# A nanobody against a ribosomal subunit interface protein

The binder covered a set of strands and adjoining loops on a ribosomal subunit interface protein from Alphaproteobacteria, a surface mixing aromatic patches with charged side chains. All structures and binding effects described here were computed, and none was measured in a laboratory.

Target sequence: MQVILHNHDAVHGFESAQEFAEDVLGRALKGKSDKLTRVEIWISDENSHKGGADDKRCSMEAHPKGRKPVGVKNFAADIPAAIRGAATKLSHALEHELRK

Starting nanobody: QVQLVESGGGSVQAGGSLRLSCAASGNTRSIDIMGWFRQAPGKEREGVAALIVFPLRTYYADSVKGRFTVSLDNAKNTVYLQMNSLKPEDTALYYCAADLEYVVIDDVDEVEYSYWGQGTQVTVSA

Co-folded model of the target and the binder:
């Protein structure tokens, strides 16, 4: 399972964001990762136009072998929390999709 | 809860242009995907365009590719449909739709949208 972080500028000052995401997804997707080709990740700061708490967004797409991709999003106050929450949501969405 | 209001419909001669607007209000931060649909009298409603908010992605029906462009003004919570090179067969009631679940799609008709606008009429005369 390959992990692809698309917008590294959004994680400025977080030098190990790729490795952090790989570790979080490796744990959250244990037992599912061999059924995936890749997980793609996008991170943004949403406070410029919509404001409020939890202004970091993490979107993830998992690509199962021979099935449609599964997407999730999560908002949190910081990037590590946004990634962790998105990974948890992705694990749940994959469990449902892979059972079909 | 999300409310959608379309505007910008009207009458135009074939070859002309119109820009439709869809203003969203309410829980707009949670909107993941917005779409444009159309329905001509006696026909089934069909998808025209779709936009995923983040990462930004756009999708079009084959019949409108190269002529229509969907775009987002995030500051105004407004989605636009720029319609160029209009044809009489584009005549329809155009609907905006939105959904709060992130989905990965290949086709404008794949999403079951939860929120719909009232529609705005587009009429293209020969």
């Amino acid at each position: 399972m390959q992990v692809i972080l698309h917008n590294h500028d959004a994680v400025h000052g977080f030098e190990s964001a790729q490795e952090f995401a790989e570790d979080v997804l490796g744990r959250a997707l244990k037992g599912k990762s061999d059924k995936l080709t890749r997980v793609e990740i996008w991170i943004s700061d949403e406070n410029s136009h919509k404001g409020g708490a939890d202004d970091k967004r993490c979107s993830m797409e998992a690509h199962p072998k021979g099935r449609k991709p599964v997407g999730v999003k999560n908002f949190a106050a910081d990037i590590p929390a946004a990634i962790r929450g998105a990974a948890t949501k992705l694990s749940h969405a994959l469990e449902h999709e892979l059972r079909k | 809860q999300v409310q959608l209001v379309e505007s910008g419909g009207g009458s135009v001669q074939a070859g002309g242009s119109l820009r439709l607007s869809c203003a969203a209000s309410g829980n707009t931060r949670s909107i993941d995907i917005m779409g444009w649909f159309r329905q001509a009298p006696g026909k089934e409603r069909e998808g025209v365009a779709a936009l995923i908010v983040f990462p930004l992605r756009t999708y079009y029906a084959d019949s409108v590719k190269g002529r229509f462009t969907v775009s987002l003004d995030n500051a105004k919570n407004t989605v636009y449909l720029q319609m160029n090179s209009l044809k009489p067969e584009d005549t329809a009631l155009y609907y905006c739709a939105a959904d709060l679940e992130y989905v990965v799609i290949d086709d404008v008709d794949e999403v079951e949208y939860s929120y719909w606008g009232q529609g705005t009429q587009v009429t293209v005369s020969a």

Numbering runs sequentially along each chain and follows no antibody scheme. Initially, the binder's CDR1 met the target around K73 and F75, CDR2 lay across target W42 to S44 and R57 to E61, and CDR3 reached from target E61 to V72. Each step edited the running best and was compared with it.

## The CDR1 and CDR2 contacts

In step 1, the T28A/R29A/D32E variant was predicted to bind less tightly than the starting design. In CDR1, T28 had no lasting contact, but R29 had hydrogen-bonded to the backbone of target A53 and D54 and rested on F75, while D32 formed salt bridges with target R57 and K73. No reliable pose emerged, and no single edit could be blamed.

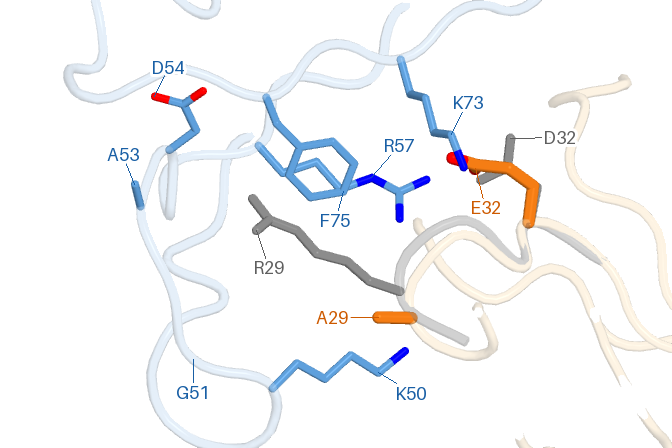
R29A and D32E laid onto the earlier pose near target A53, D54, R57 and K73, with old side chains gray, new ones orange and target residues blue. These views use one predicted model apiece and draw its polar contacts as dashes; only those that persist from model to model count as bonds in the text.

In step 2, P55Y rendered the binder less potent in the prediction. This CDR2 proline had sat against target W42, and the variant could not be placed with confidence. Tyrosine may have been too bulky, or the loop may have needed proline's rigidity.

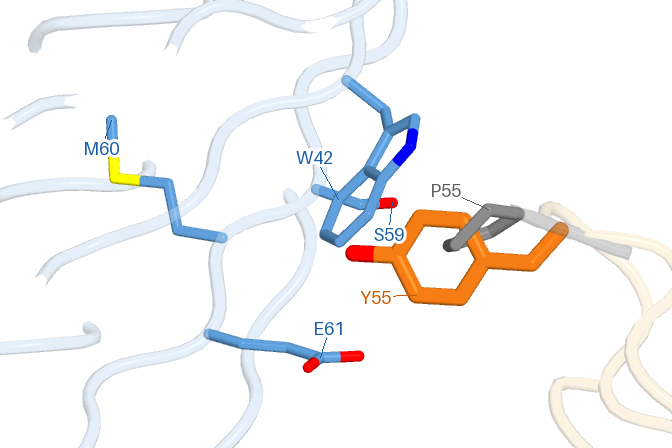
P55Y laid onto the earlier pose beside target W42.

Step 3, R29H, was computed to be worse than the running best. Its pose was uncertain, but histidine, shorter and mostly neutral, probably could not both reach the target's A53 and D54 backbone and cover F75.

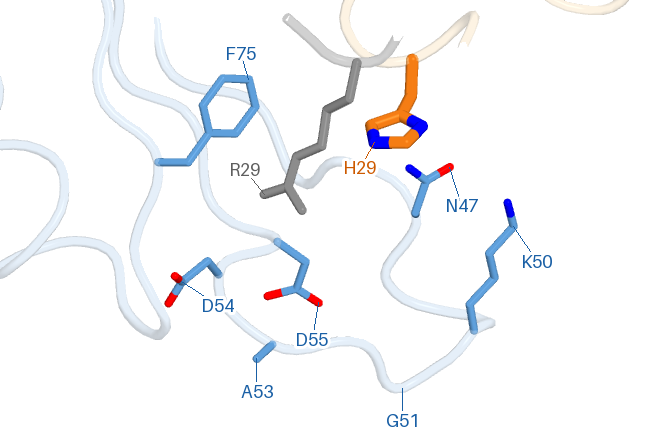
R29H near target A53, D54 and F75.

With P55Y/Y102F in step 4, the binder's modelled hold loosened. Phenylalanine lacked the hydroxyl with which CDR3's Y102 could hydrogen-bond to target E61. However, no dependable pose formed and P55Y had already fared badly alone, so the hydroxyl's value remained open.

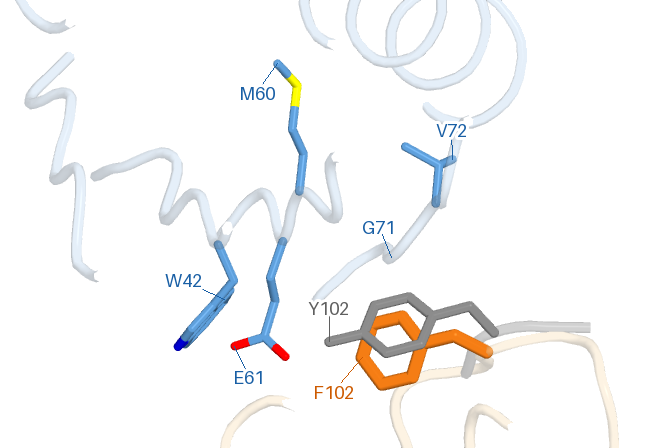
Y102F near target E61, G71 and V72.

In step 5, the T28V/D99H variant was expected to bind more tightly, and it became the running best. Neither original residue had a steady contact. V28 only grazed target K50 and H99 in CDR3 made no lasting contact, leaving the gain largely unexplained.

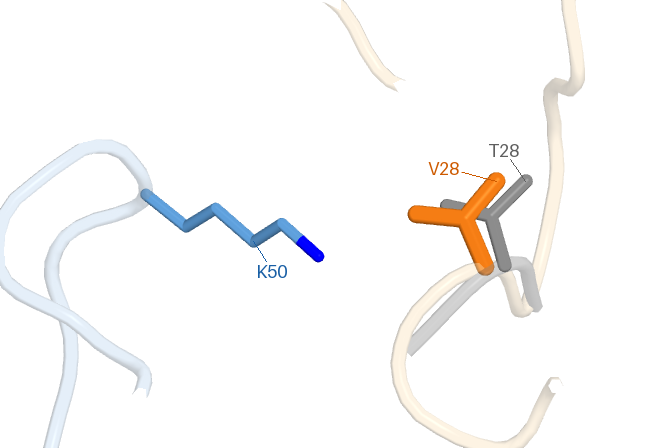
T28V beside target K50.

In step 6, S30W/P55I made the binder far less potent by prediction. The backbone of S30 had hydrogen-bonded to target K73, and P55 had lain against target W42. Both replacements were larger, and without a trustworthy pose their effects could not be separated.

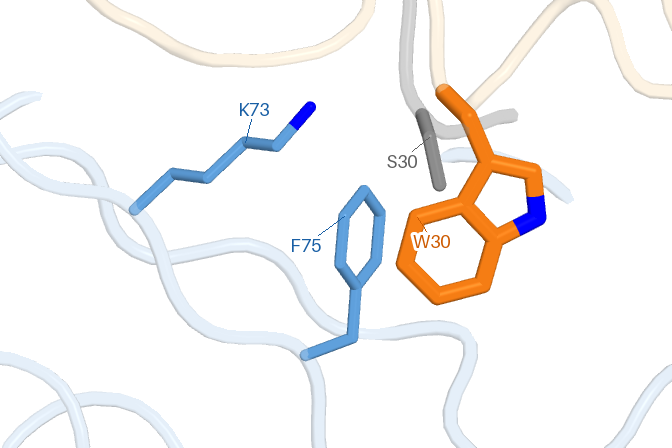
S30W near target K73 and F75.

## CDR3 and the surface around target E61

Step 7, Y102R, was computed to be better and was carried forward. Arginine kept tyrosine's packing against target E61, G71 and V72 and turned the hydrogen bond with E61 into a salt bridge. That charge pairing plausibly outweighed two losses: D32's packing on target K73 and F54's backbone hydrogen bond to target R57.

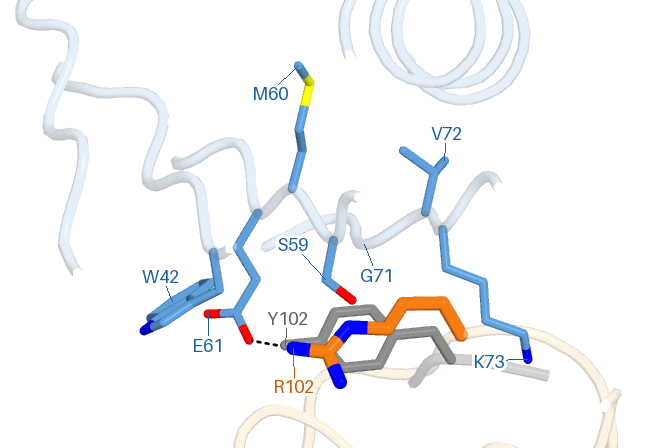
Y102R among target E61, G71 and V72.

With I31F/R57D/R102F in step 8, the predicted hold loosened sharply, and no credible pose remained. I31 in CDR1 had only brushed target K73, but the binder's R57 in CDR2 and R102 had both formed salt bridges with target E61. Removing both cations and placing an aspartate near that glutamate was a likely cause.

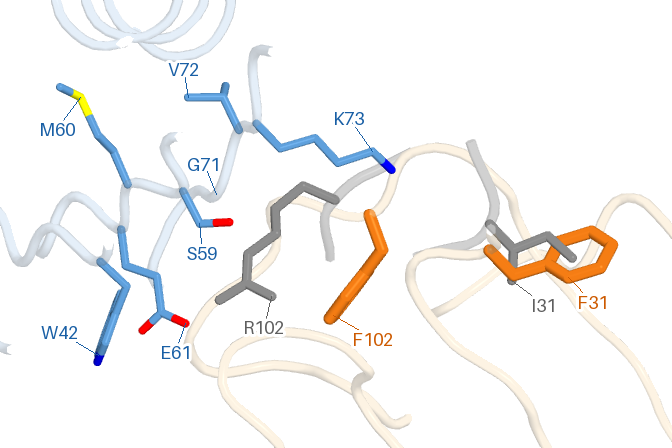
R102F and I31F laid onto the earlier pose near target E61, V72 and K73.

Taken alone, L100Y in step 9 was predicted to bind less tightly than the running best. The backbone hydrogen bond from position 100 to target K73 disappeared, and R102 lost its contacts with target E61 and G71. The larger ring may have displaced CDR3.

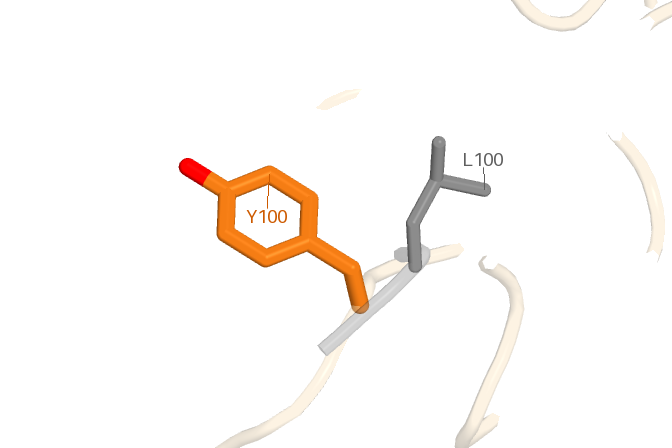
L100Y, with no target residue close enough to be drawn.

## The contacts near target F75 and K73, and the CDR3 loop

In step 10, R29P lowered the binder's computed potency. Proline merely skimmed target R57 and F75, and the hydrogen bonds to the target's A53 and D54 backbone were gone. As with histidine, the loss of arginine's reach and hydrogen-bond donors was the likely reason.

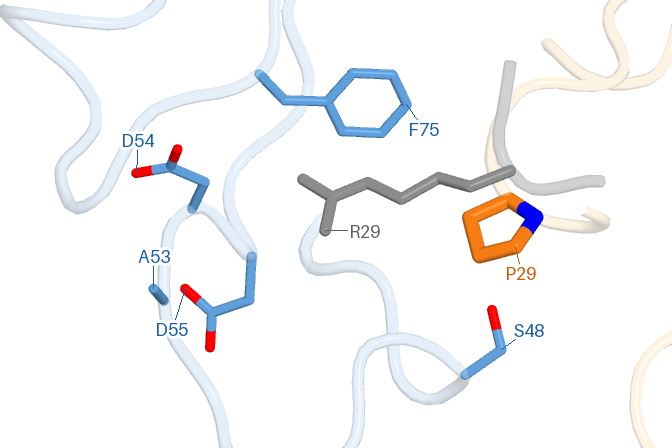
R29P near target A53, D54 and F75.

Step 11, R102G, came out far worse in the prediction, with no well-defined pose. Glycine offered no side chain to pair with target E61 or cover G71 and V72, and it may also have made CDR3 too flexible.

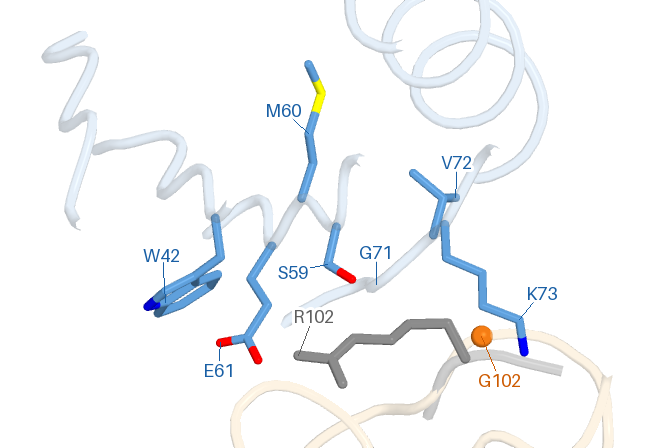
R102G laid onto the earlier pose near target E61, G71 and V72.

With R102Y/I105P/D106E in step 12, the expected hold weakened. Tyrosine traded the salt bridge with target E61 for a hydrogen bond, E106 newly leaned on target K68, and position 105 still had no steady contact. D32 regained its packing on target K73, but L100 lost its backbone bond there. Either the lost charge or a proline-altered CDR3 could have been responsible.

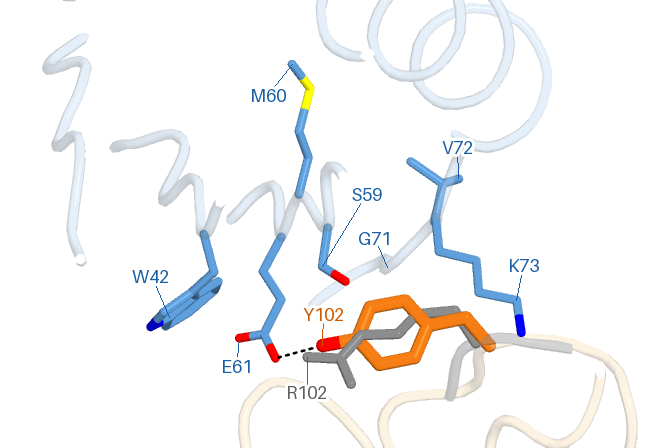
R102Y near target E61, G71 and V72.

In step 13, the S30W/I31V/V104I variant was predicted to bind less tightly. W30 kept the backbone bond to target K73 and added packing on F75, while V31 brushed K73 as isoleucine had. I104 in CDR3 added target G71 to valine's contacts with E61 and P69. These added contacts did not explain the decline.

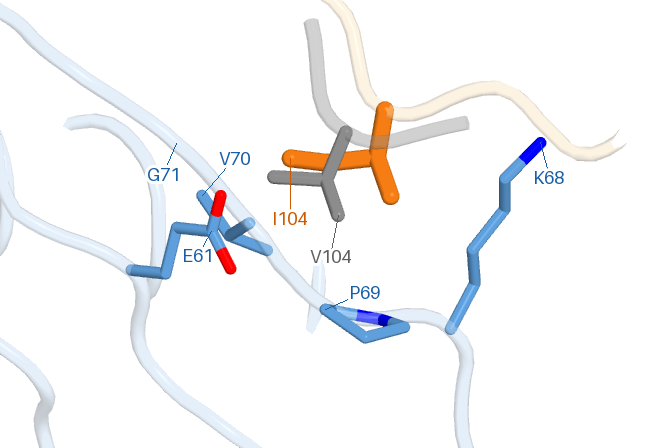
V104I near target E61, P69 and G71.

## Where CDR2 and CDR3 meet the strands

In step 14, I52K left the binder less potent in the model. Neither residue at this CDR2 position engaged the target steadily, so the contacts offered no explanation.

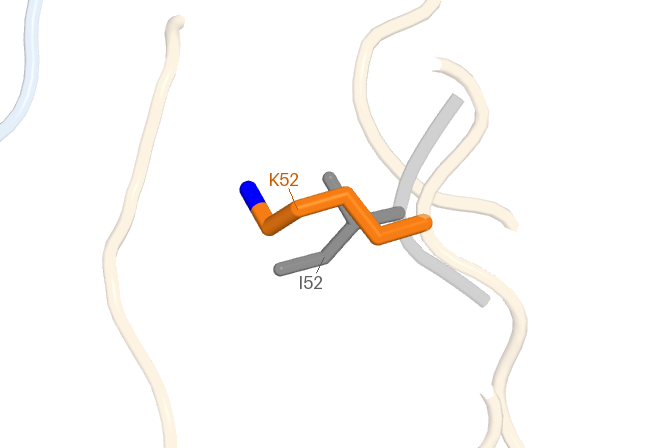
I52K, with no target residue within drawing range.

Step 15, I52K/R102Y/E110D, was computed to be far better and became the running best. K52 now lightly touched target E61. Y102 hydrogen-bonded to E61 and spread across target S59 and K73 as well as E61, G71 and V72. Position 110 in CDR3 had no steady contact before or after. I52K alone and R102Y in other company had both fared worse, so the gain probably depended on the combination. Perhaps lysine supplied charge near E61 while tyrosine covered more surface.

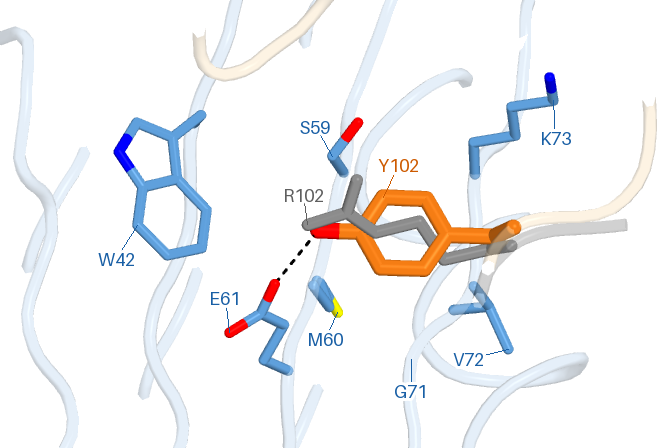
R102Y among target S59, E61, G71, V72 and K73.

With S30T/F54L/Y102W in step 16, the modelled hold slackened greatly. T30 kept the backbone bond to target K73, but the smaller L54 in CDR2 lost target I43 and S44, despite gaining a backbone bond to S59. W102 shifted toward target P69 and V70, giving up S59, V72, K73 and the hydrogen bond to E61. V104 moved from target E61 and P69 to K68, and D32 lost its salt bridge with target K73. Both aromatic replacements looked like poor fits, though neither was tested alone.

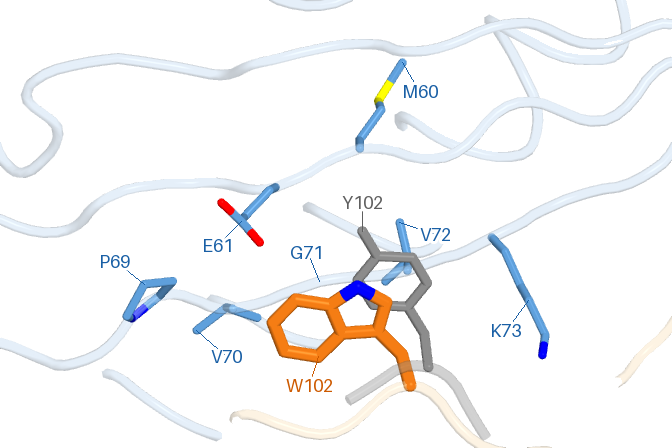
Y102W near target E61, P69, V70 and G71.

Taken alone, D106E in step 17 was expected to bind about as tightly as the running best, and it was not kept. Neither acidic residue made a lasting contact from this CDR3 position.

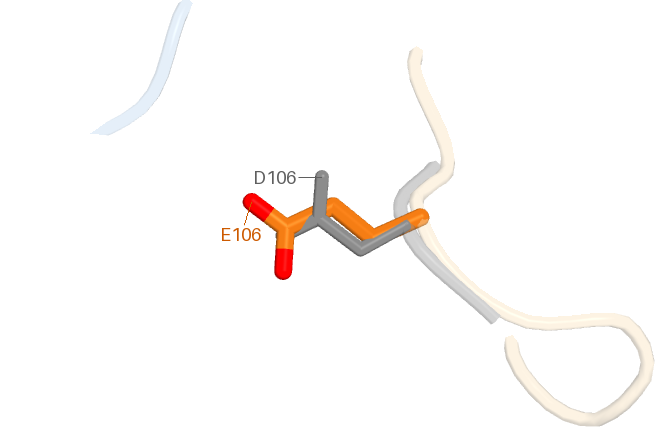
D106E, with no target residue near enough to be shown.

## What this target wants

The best design came from step 15 and differed from the start by T28V/I52K/D99H/E110D, with tyrosine restored at 102. It was predicted to bind far better than the start, with a confidently modelled interface.

Final nanobody: QVQLVESGGGSVQAGGSLRLSCAASGNVRSIDIMGWFRQAPGKEREGVAALKVFPLRTYYADSVKGRFTVSLDNAKNTVYLQMNSLKPEDTALYYCAAHLEYVVIDDVDDVEYSYWGQGTQVTVSA

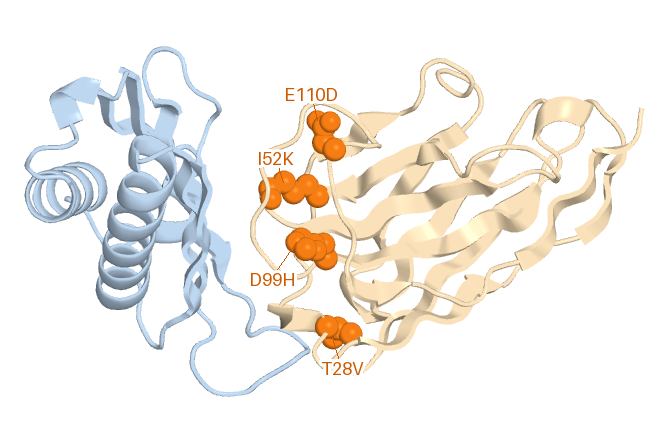
The final complex, with the target pale blue, the binder pale orange and side chains that differ from the start as orange spheres.

The predictions favored a broad aromatic at binder position 54 over target W42, I43, S44, R57 and S59, with P55 beside target W42. They favored a long hydrogen-bond donor, arginine, at binder position 29 for the target's A53 and D54 backbone and F75. Target K73 was held by the binder's D32 and the backbones of S30 and L100.

Around target E61, the predictions favored positive charge and packing together. The binder's R57 supplied a salt bridge, V104 covered target E61 and P69, and position 102 needed a large side chain able to bond to E61. Arginine led there until tyrosine came with K52 and D110, a set best kept together.

The predictions disfavored shortening R29, enlarging P55 or L100, and putting glycine at 102. Combinations that stripped the cations facing target E61, or replaced both F54 and Y102, fared especially badly.